# Shaping a Helical Minibinder to a Bacterial GIY-YIG Domain Protein

The surface covered by the binder on this bacterial GIY-YIG domain-containing protein is a largely hydrophobic patch, formed by a helix and neighbouring strands and bordered by loops. The binder is a 65-residue miniprotein of three helices. All structures and outcomes here are computed rather than measured, with effects on binding inferred from how well the modelled interfaces score.

Target sequence: MEQSPLRLIKRCAEYIPIEDINTIRIGLRGIYVLYDDNEVVYVGMTTGGRGGIRARLKRHRAKKADLWTHCSIFEVWDNIRDEEIVELEGLFRHIYRHDSVANKLNAQRGFKLMKSVTNSDIADW

Starting binder sequence: SRKIYLKRLKRAIGELIDEYKKEKDKEKKEELLKKIEEKISQMKFGEILEIIDRLFDLWQDIKKR

Here is the predicted structure of the unmutated complex.
């Protein structure tokens, strides 16, 4: 991956087949996105502990492999704090909070609904 | 197409964010946020990456009051 000119994202890899997640380095910090073909069905994060993004993806594959086909990962820079990763996940989930397919599947699978993690002072954003 | 449309959309979002930062009226600020959300909803997930730094700064600003 080429290094990013972005402040938050160090590297990303988009649309990785579920069969290929073992190619992802262990311990990456950041955001990941799961797709059922072209539809976003889940957004998650990790601060890098317990194997990082790859470990989270392997758990999702082991338990829910029939619910997603591809993923994208977004590694953050080392200087990005854990709480900022949480906020970034919240932004991503907020952007997709009205995606009816993704929220229906999350509810059916026991995943947390893709809602904003913001408090009440960020009403509709 | 799509490339030109996306370029216009990103420009419009940037202008709306700039307006939001200058606007002092709470009702107008909320109106601007709705317009920003509306335009973001027209982008695929990967397409927002190019403006993610600006969106995150706005997100943090909103959460701070």
């Amino acid at each position: 991956m080429e290094q990013s000119p972005l402040r938050l994202i160090k590297r990303c890899a988009e649309y990785i087949p579920i069969e290929d997640i073992n190619t992802i380095r262990i311990g990456l910090r950041g955001i990941y996105v799961l797709y059922d073909d072209n539809e976003v069905v889940y957004v998650g994060m990790t601060t890098g502990g317990r194997g990082g993004i790859r470990a989270r993806l392997k758990r999702h594959r082991a338990k829910k492999a029939d619910l997603w086909t591809h993923c994208s990962i977004f590694e953050v820079w080392d200087n990005i704090r854990d709480e900022e990763i949480v906020e970034l996940e919240g932004l991503f989930r907020h952007i997709y909070r009205h995606d009816s397919v993704a929220n229906k599947l999350n509810a059916q699978r026991g995943f947390k609904l893709m809602k904003s993690v913001t408090n009440s002072d960020i009403a509709d954003w | 197409s799509r490339k030109i449309y996306l370029k216009r959309l990103k420009r419009a979002i940037g202008e709306l964010i700039d307006e939001y930062k200058k606007e002092k009226d709470k009702e107008k600020k909320e109106e601007l946020l709705k317009k920003i959300e509306e335009k973001i909803s027209q982008m695929k997930f990967g397409e927002i990456l190019e403006i993610i730094d600006r969106l995150f700064d706005l997100w943090q600003d909103i959460k701070k009051r």

The binder's third helix supplies most of the initial interface, laying F45, L49, I52, F56 and W59 across the patch while D53 and D57 engage the target's N-terminal loop. Its second helix adds I40 and E37. Each round mutates the running best and is compared with it.

## The middle of the third helix

Round 1 makes the mutation D53→M. The binder's aspartate rests against target L6 and R7 and hydrogen bonds to the backbone of R7 and L8. The variant scores far below the starting design, and no reliable complex emerges. Methionine probably cannot replace a carboxylate as a partner for backbone NH groups.

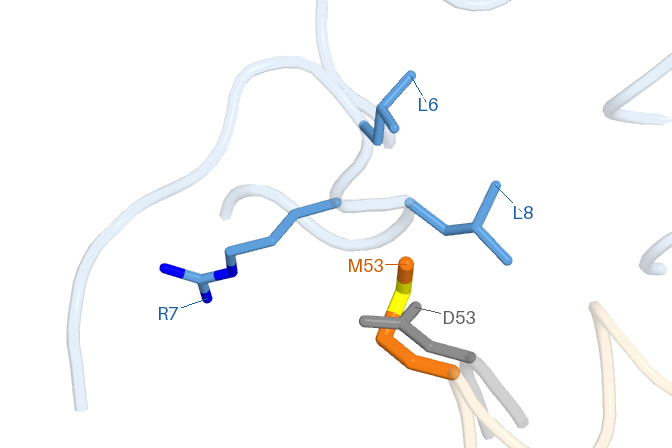
D53→M beside target L6, R7 and L8, with the old side chain gray, the new one orange and target residues blue. Dashes in these pictures mark polar contacts in a single prediction; only those that persist from model to model count as bonds in the text.

Round 2 replaces the same loop-binding aspartate with a longer acid, D53→E. This is predicted to diminish binding, though less severely. Glutamate keeps both backbone hydrogen bonds and also lies against L8, while binder L33 and E37 reach target I122 and W125, respectively. The contacts do not explain the decline, but the extra methylene may fit less comfortably.

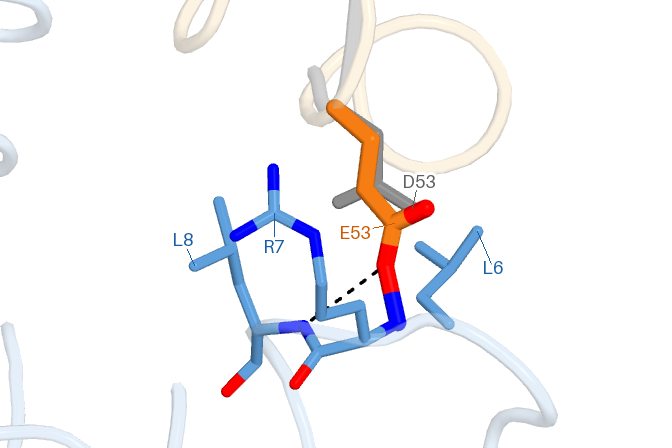
D53→E with target L6, R7 and L8.

In round 3, F56→N replaces a binder ring nestled among target L8, E84, E87, L88 and L91. Predicted binding is much weaker, and the model finds no convincing placement. A small amide would likely leave the three leucines poorly covered.

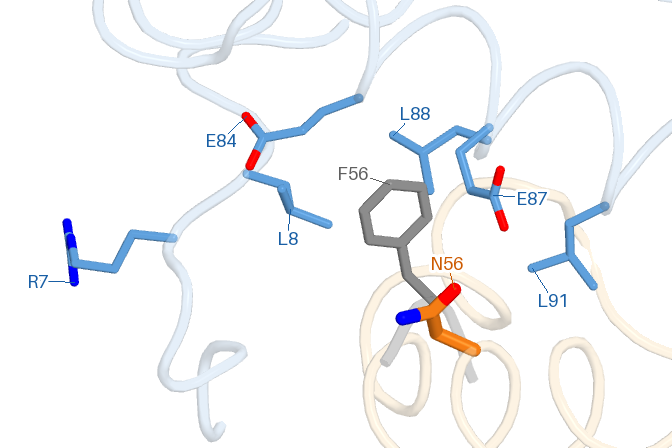
F56→N among target R7, L8, E84, E87, L88 and L91.

## The second helix

Round 4 introduces I36→N at a binder position with no consistent target contact. The variant ranks far lower, and its placement is uncertain. Lost contacts cannot account for this; the isoleucine may instead support the binder's own hydrophobic core.

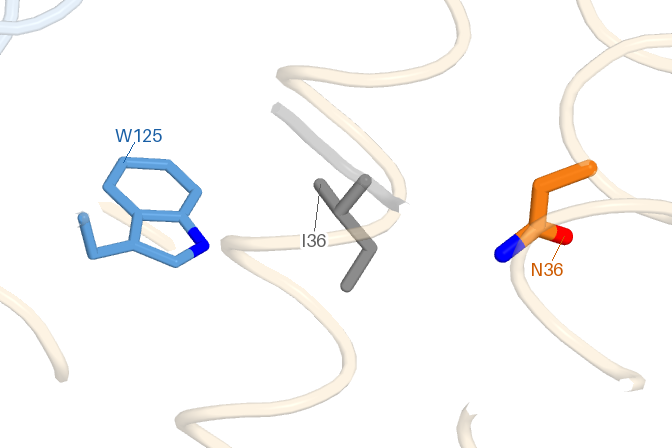
I36→N near target W125, with the variant superposed on the earlier design's pose.

Binder L33, shortened by L33→V in round 5, also lacks a regular partner on the target. Predicted binding is essentially unchanged, so the starting design remains the running best. Valine makes no lasting contact either, although the binder moves, gaining a hydrogen bond from the D53 backbone to target R7 and losing the salt bridge from E37 to target R97. Either hydrophobic side chain seems adequate here.

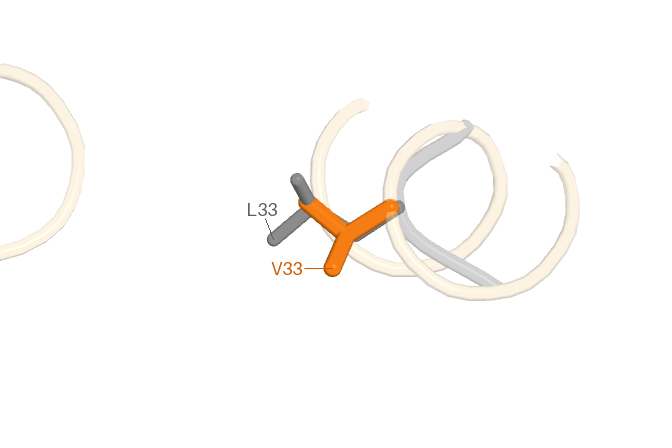
L33→V with the old binder superposed on the new pose and no target residue near enough to draw.

## The interface from the N-terminal loop to the central helix

Round 6 combines E50→L and D53→K. Binder E50 only grazes target L6, whereas D53 holds the loop backbone. The pair is a far poorer predicted binder, with no dependable complex. The effects cannot be separated, but lysine cannot accept the backbone hydrogen bonds and would bring a positive charge near target R7.

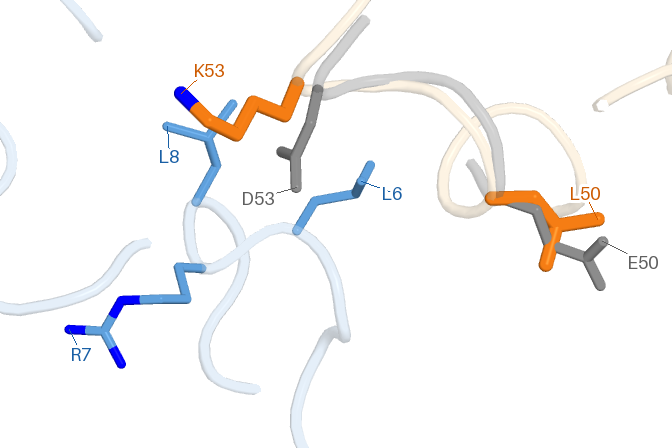
D53→K and E50→L beside target L6, R7 and L8.

Round 7 pairs I52→V with L55→M. Binder I52 sits against target L88 and F92, and L55 brushes L91 and I95. Together the mutations are predicted to diminish binding. Valine makes only glancing contacts, while methionine settles against L91. As the binder moves, its F45 trades target F92 and Y96 for Y35 and N38, and its L49 meets target I9. Looser packing around F92 may be responsible, though neither mutation is tested alone.

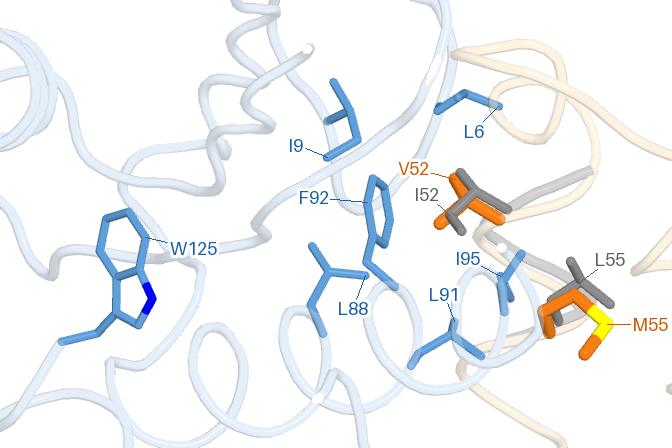
I52→V and L55→M with target L6, I9, L88, L91, F92, I95 and W125.

Round 8 returns to the aspartate bonded to the backbone of target R7 and L8, with D53→I. The variant scores far below the running best and cannot be placed with confidence. Like methionine, isoleucine offers no oxygen to the backbone, and hydrophobic contact with L6 apparently cannot compensate.

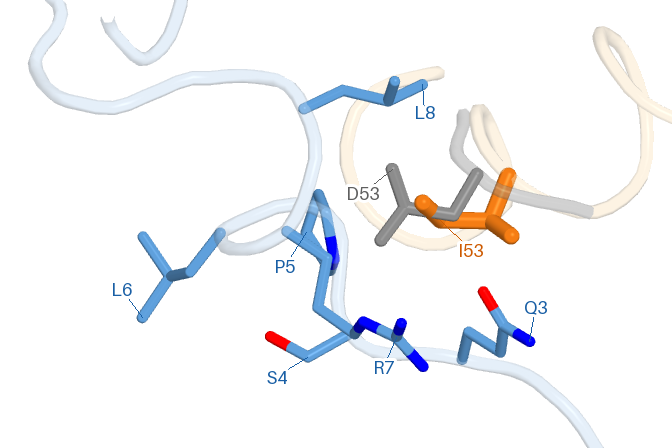
D53→I alongside target Q3, S4, P5, L6, R7 and L8.

In round 9, E37→L accompanies L55→M. Binder E37 forms a salt bridge with target R97, and L55 lightly contacts L91 and I95. This design is predicted to bind more weakly. In a shifted arrangement, L37 just reaches target H94, M55 lies against L91, and the D53 backbone gains a hydrogen bond to R7. Leucine may suit this polar edge poorly, but L55→M, shared with round 7, could also be the cause.

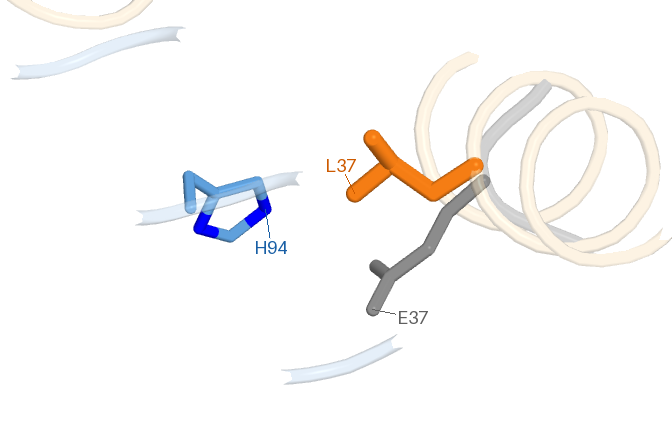
E37→L near target H94, with the old binder superposed on the new pose.

Round 10 applies I52→Y where the binder meets target L88 and F92. It ranks far lower, yielding no trustworthy complex. A bulky ring with a polar hydroxyl is probably hard to accommodate in the space isoleucine fills.

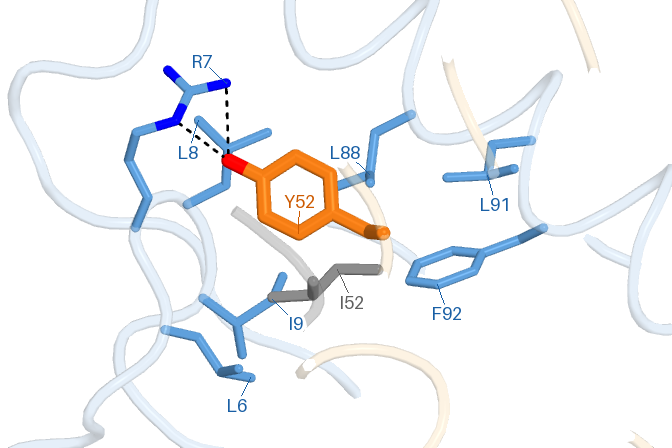
I52→Y among target L6, R7, L8, I9, L88, L91 and F92.

Round 11 makes the single mutation E37→N, replacing the binder's salt-bridge partner for target R97. It is predicted to boost binding and becomes the running best. Asparagine hydrogen bonds to target H94, and the binder resettles with W59 now also packed against target E87. A short, neutral polar group seems to allow a better fit than the exposed ion pair did.

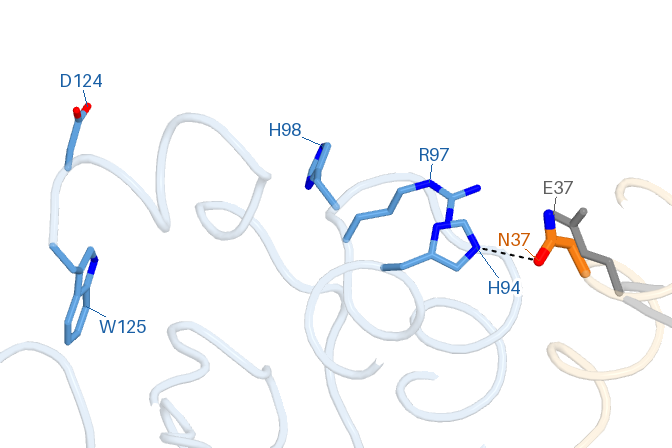
E37→N with target H94, R97, H98, D124 and W125.

With N37 in place, round 12 tries F56→H at the ring contacting target L8, E84, E87, L88 and L91. The result is a much poorer predicted binder whose position is unresolved. Histidine is aromatic but smaller and more polar, suggesting that a ring alone does not satisfy these leucines.

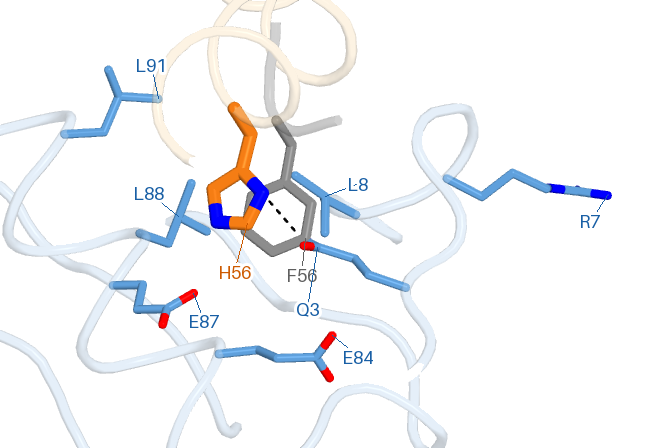
F56→H among target Q3, R7, L8, E84, E87, L88 and L91.

Round 13 changes two neighbours, L55→Y and F56→I. Binder L55 now only skims target L91, while F56 retains its cluster of leucines and glutamates. Predicted binding falls sharply, and no credible complex forms. Isoleucine may lack phenylalanine's reach and flat face, or tyrosine may crowd the interface; the pair does not distinguish these explanations.

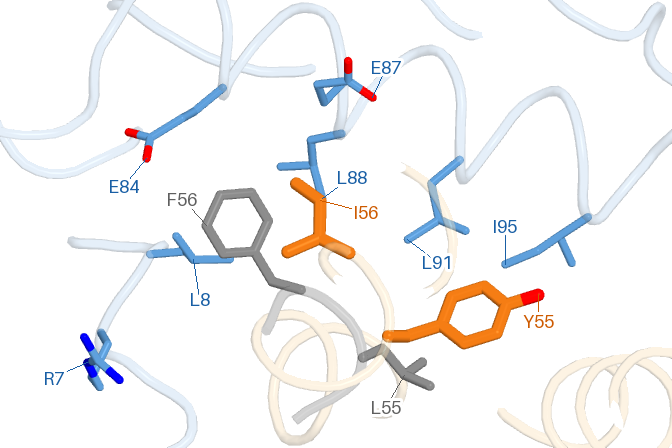
F56→I and L55→Y with target R7, L8, E84, E87, L88, L91 and I95.

## Around the turn between the second and third helices

Round 14 combines K7→R and F45→M. Binder K7, in the first helix, has no persistent target contact, while F45 lies against target F74, F92 and Y96. The variant scores above the running best, and both mutations are carried forward. R7 of the binder likewise makes no regular contact. M45 keeps all three aromatic partners and adds I95, although the binder moves and W59 loses its packing against E87. Methionine's flexibility may suit this pocket, but its contribution is not isolated.

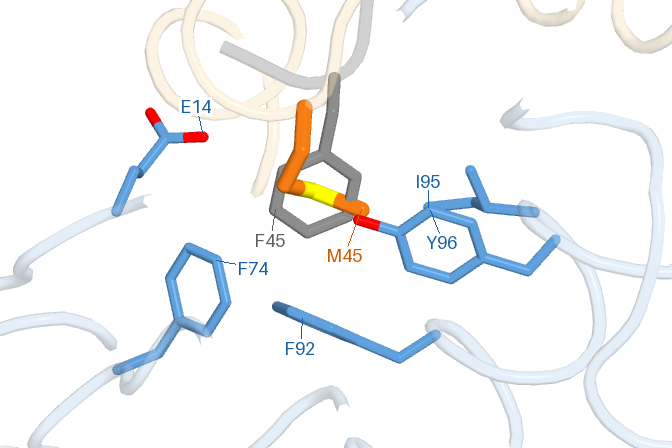
F45→M with target E14, F74, F92, I95 and Y96.

In round 15, K44→Q alters a binder loop residue that has no stable partner on the target. The design is predicted to bind more tightly and becomes the running best. The binder adjusts, and glutamine makes light contact with target V101 and A102. Such slight contacts explain little, but removing a positive charge may ease the approach to a loop that carries target K104.

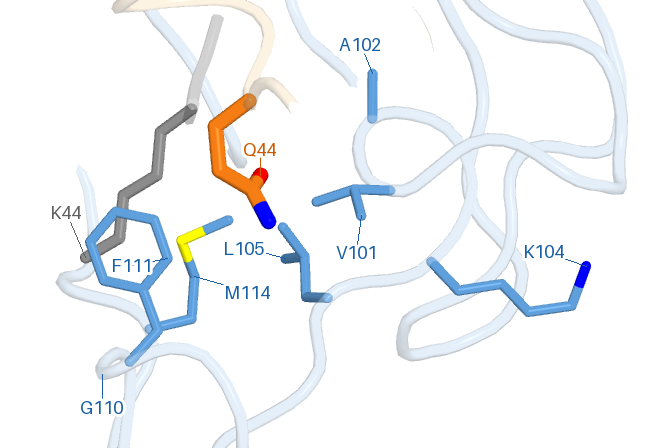
K44→Q near target V101, A102, K104, L105, G110, F111 and M114.

Round 16 applies Q42→E and Q44→K. Binder Q42 grazes target V101, and Q44 brushes V101 and A102. The pair ranks lower and is not kept. The binder moves, and neither charged residue maintains a target contact. Restoring lysine plausibly undoes the previous gain, while the effect of E42 alone is unknown.

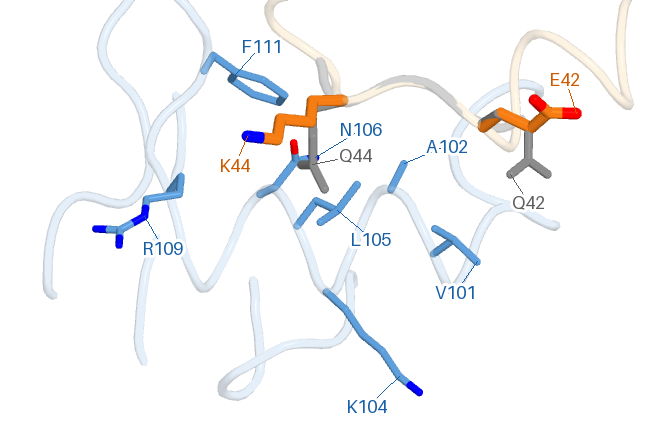
Q44→K and Q42→E near target V101, A102, K104, L105, N106, R109 and F111.

## What this target wants from a binder

The best design overall comes from round 15 and carries K7→R, E37→N, K44→Q and F45→M. It is a far better predicted binder than the starting design, with a confidently modelled interface.

Final binder sequence: SRKIYLRRLKRAIGELIDEYKKEKDKEKKEELLKKINEKISQMQMGEILEIIDRLFDLWQDIKKR

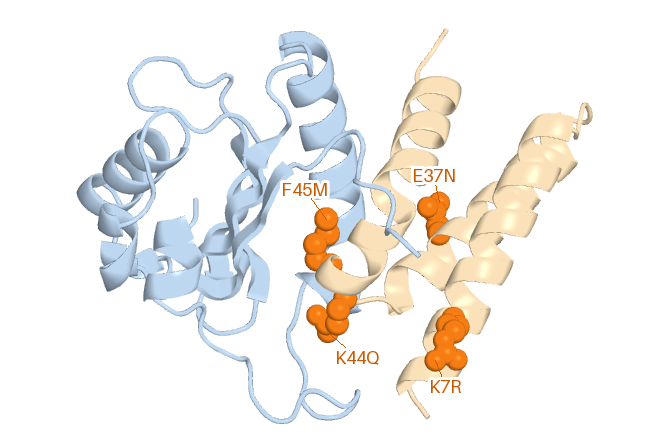
The final complex, with the target pale blue, the binder pale orange and side chains that differ from the start as orange spheres.

The predictions favor a hydrophobic third helix held by precise polar contacts. Binder position 53 prefers aspartate against the backbone of target R7 and L8, position 56 prefers phenylalanine among the target's leucines, and position 52 fares best as isoleucine. Methionine at 45 suits the aromatic pocket, though it arrives with a second mutation. Binder I48, L49, D57, W59 and Q60 also contact the target, but their alternatives are untested.

At the rim, the predictions favor neutral amides: N37 beside target H94, and Q44 beside V101 and A102. In the final model, binder S41 and M43 also make backbone-to-backbone hydrogen bonds with V101 and A102, respectively. The changes to avoid are a longer or non-acidic residue at 53, a smaller polar one at 56, a bulky ring at 52 and lysine at 44. Isoleucine is also worth keeping at 36, where a polar replacement is predicted to weaken binding greatly despite the absence of a direct target contact.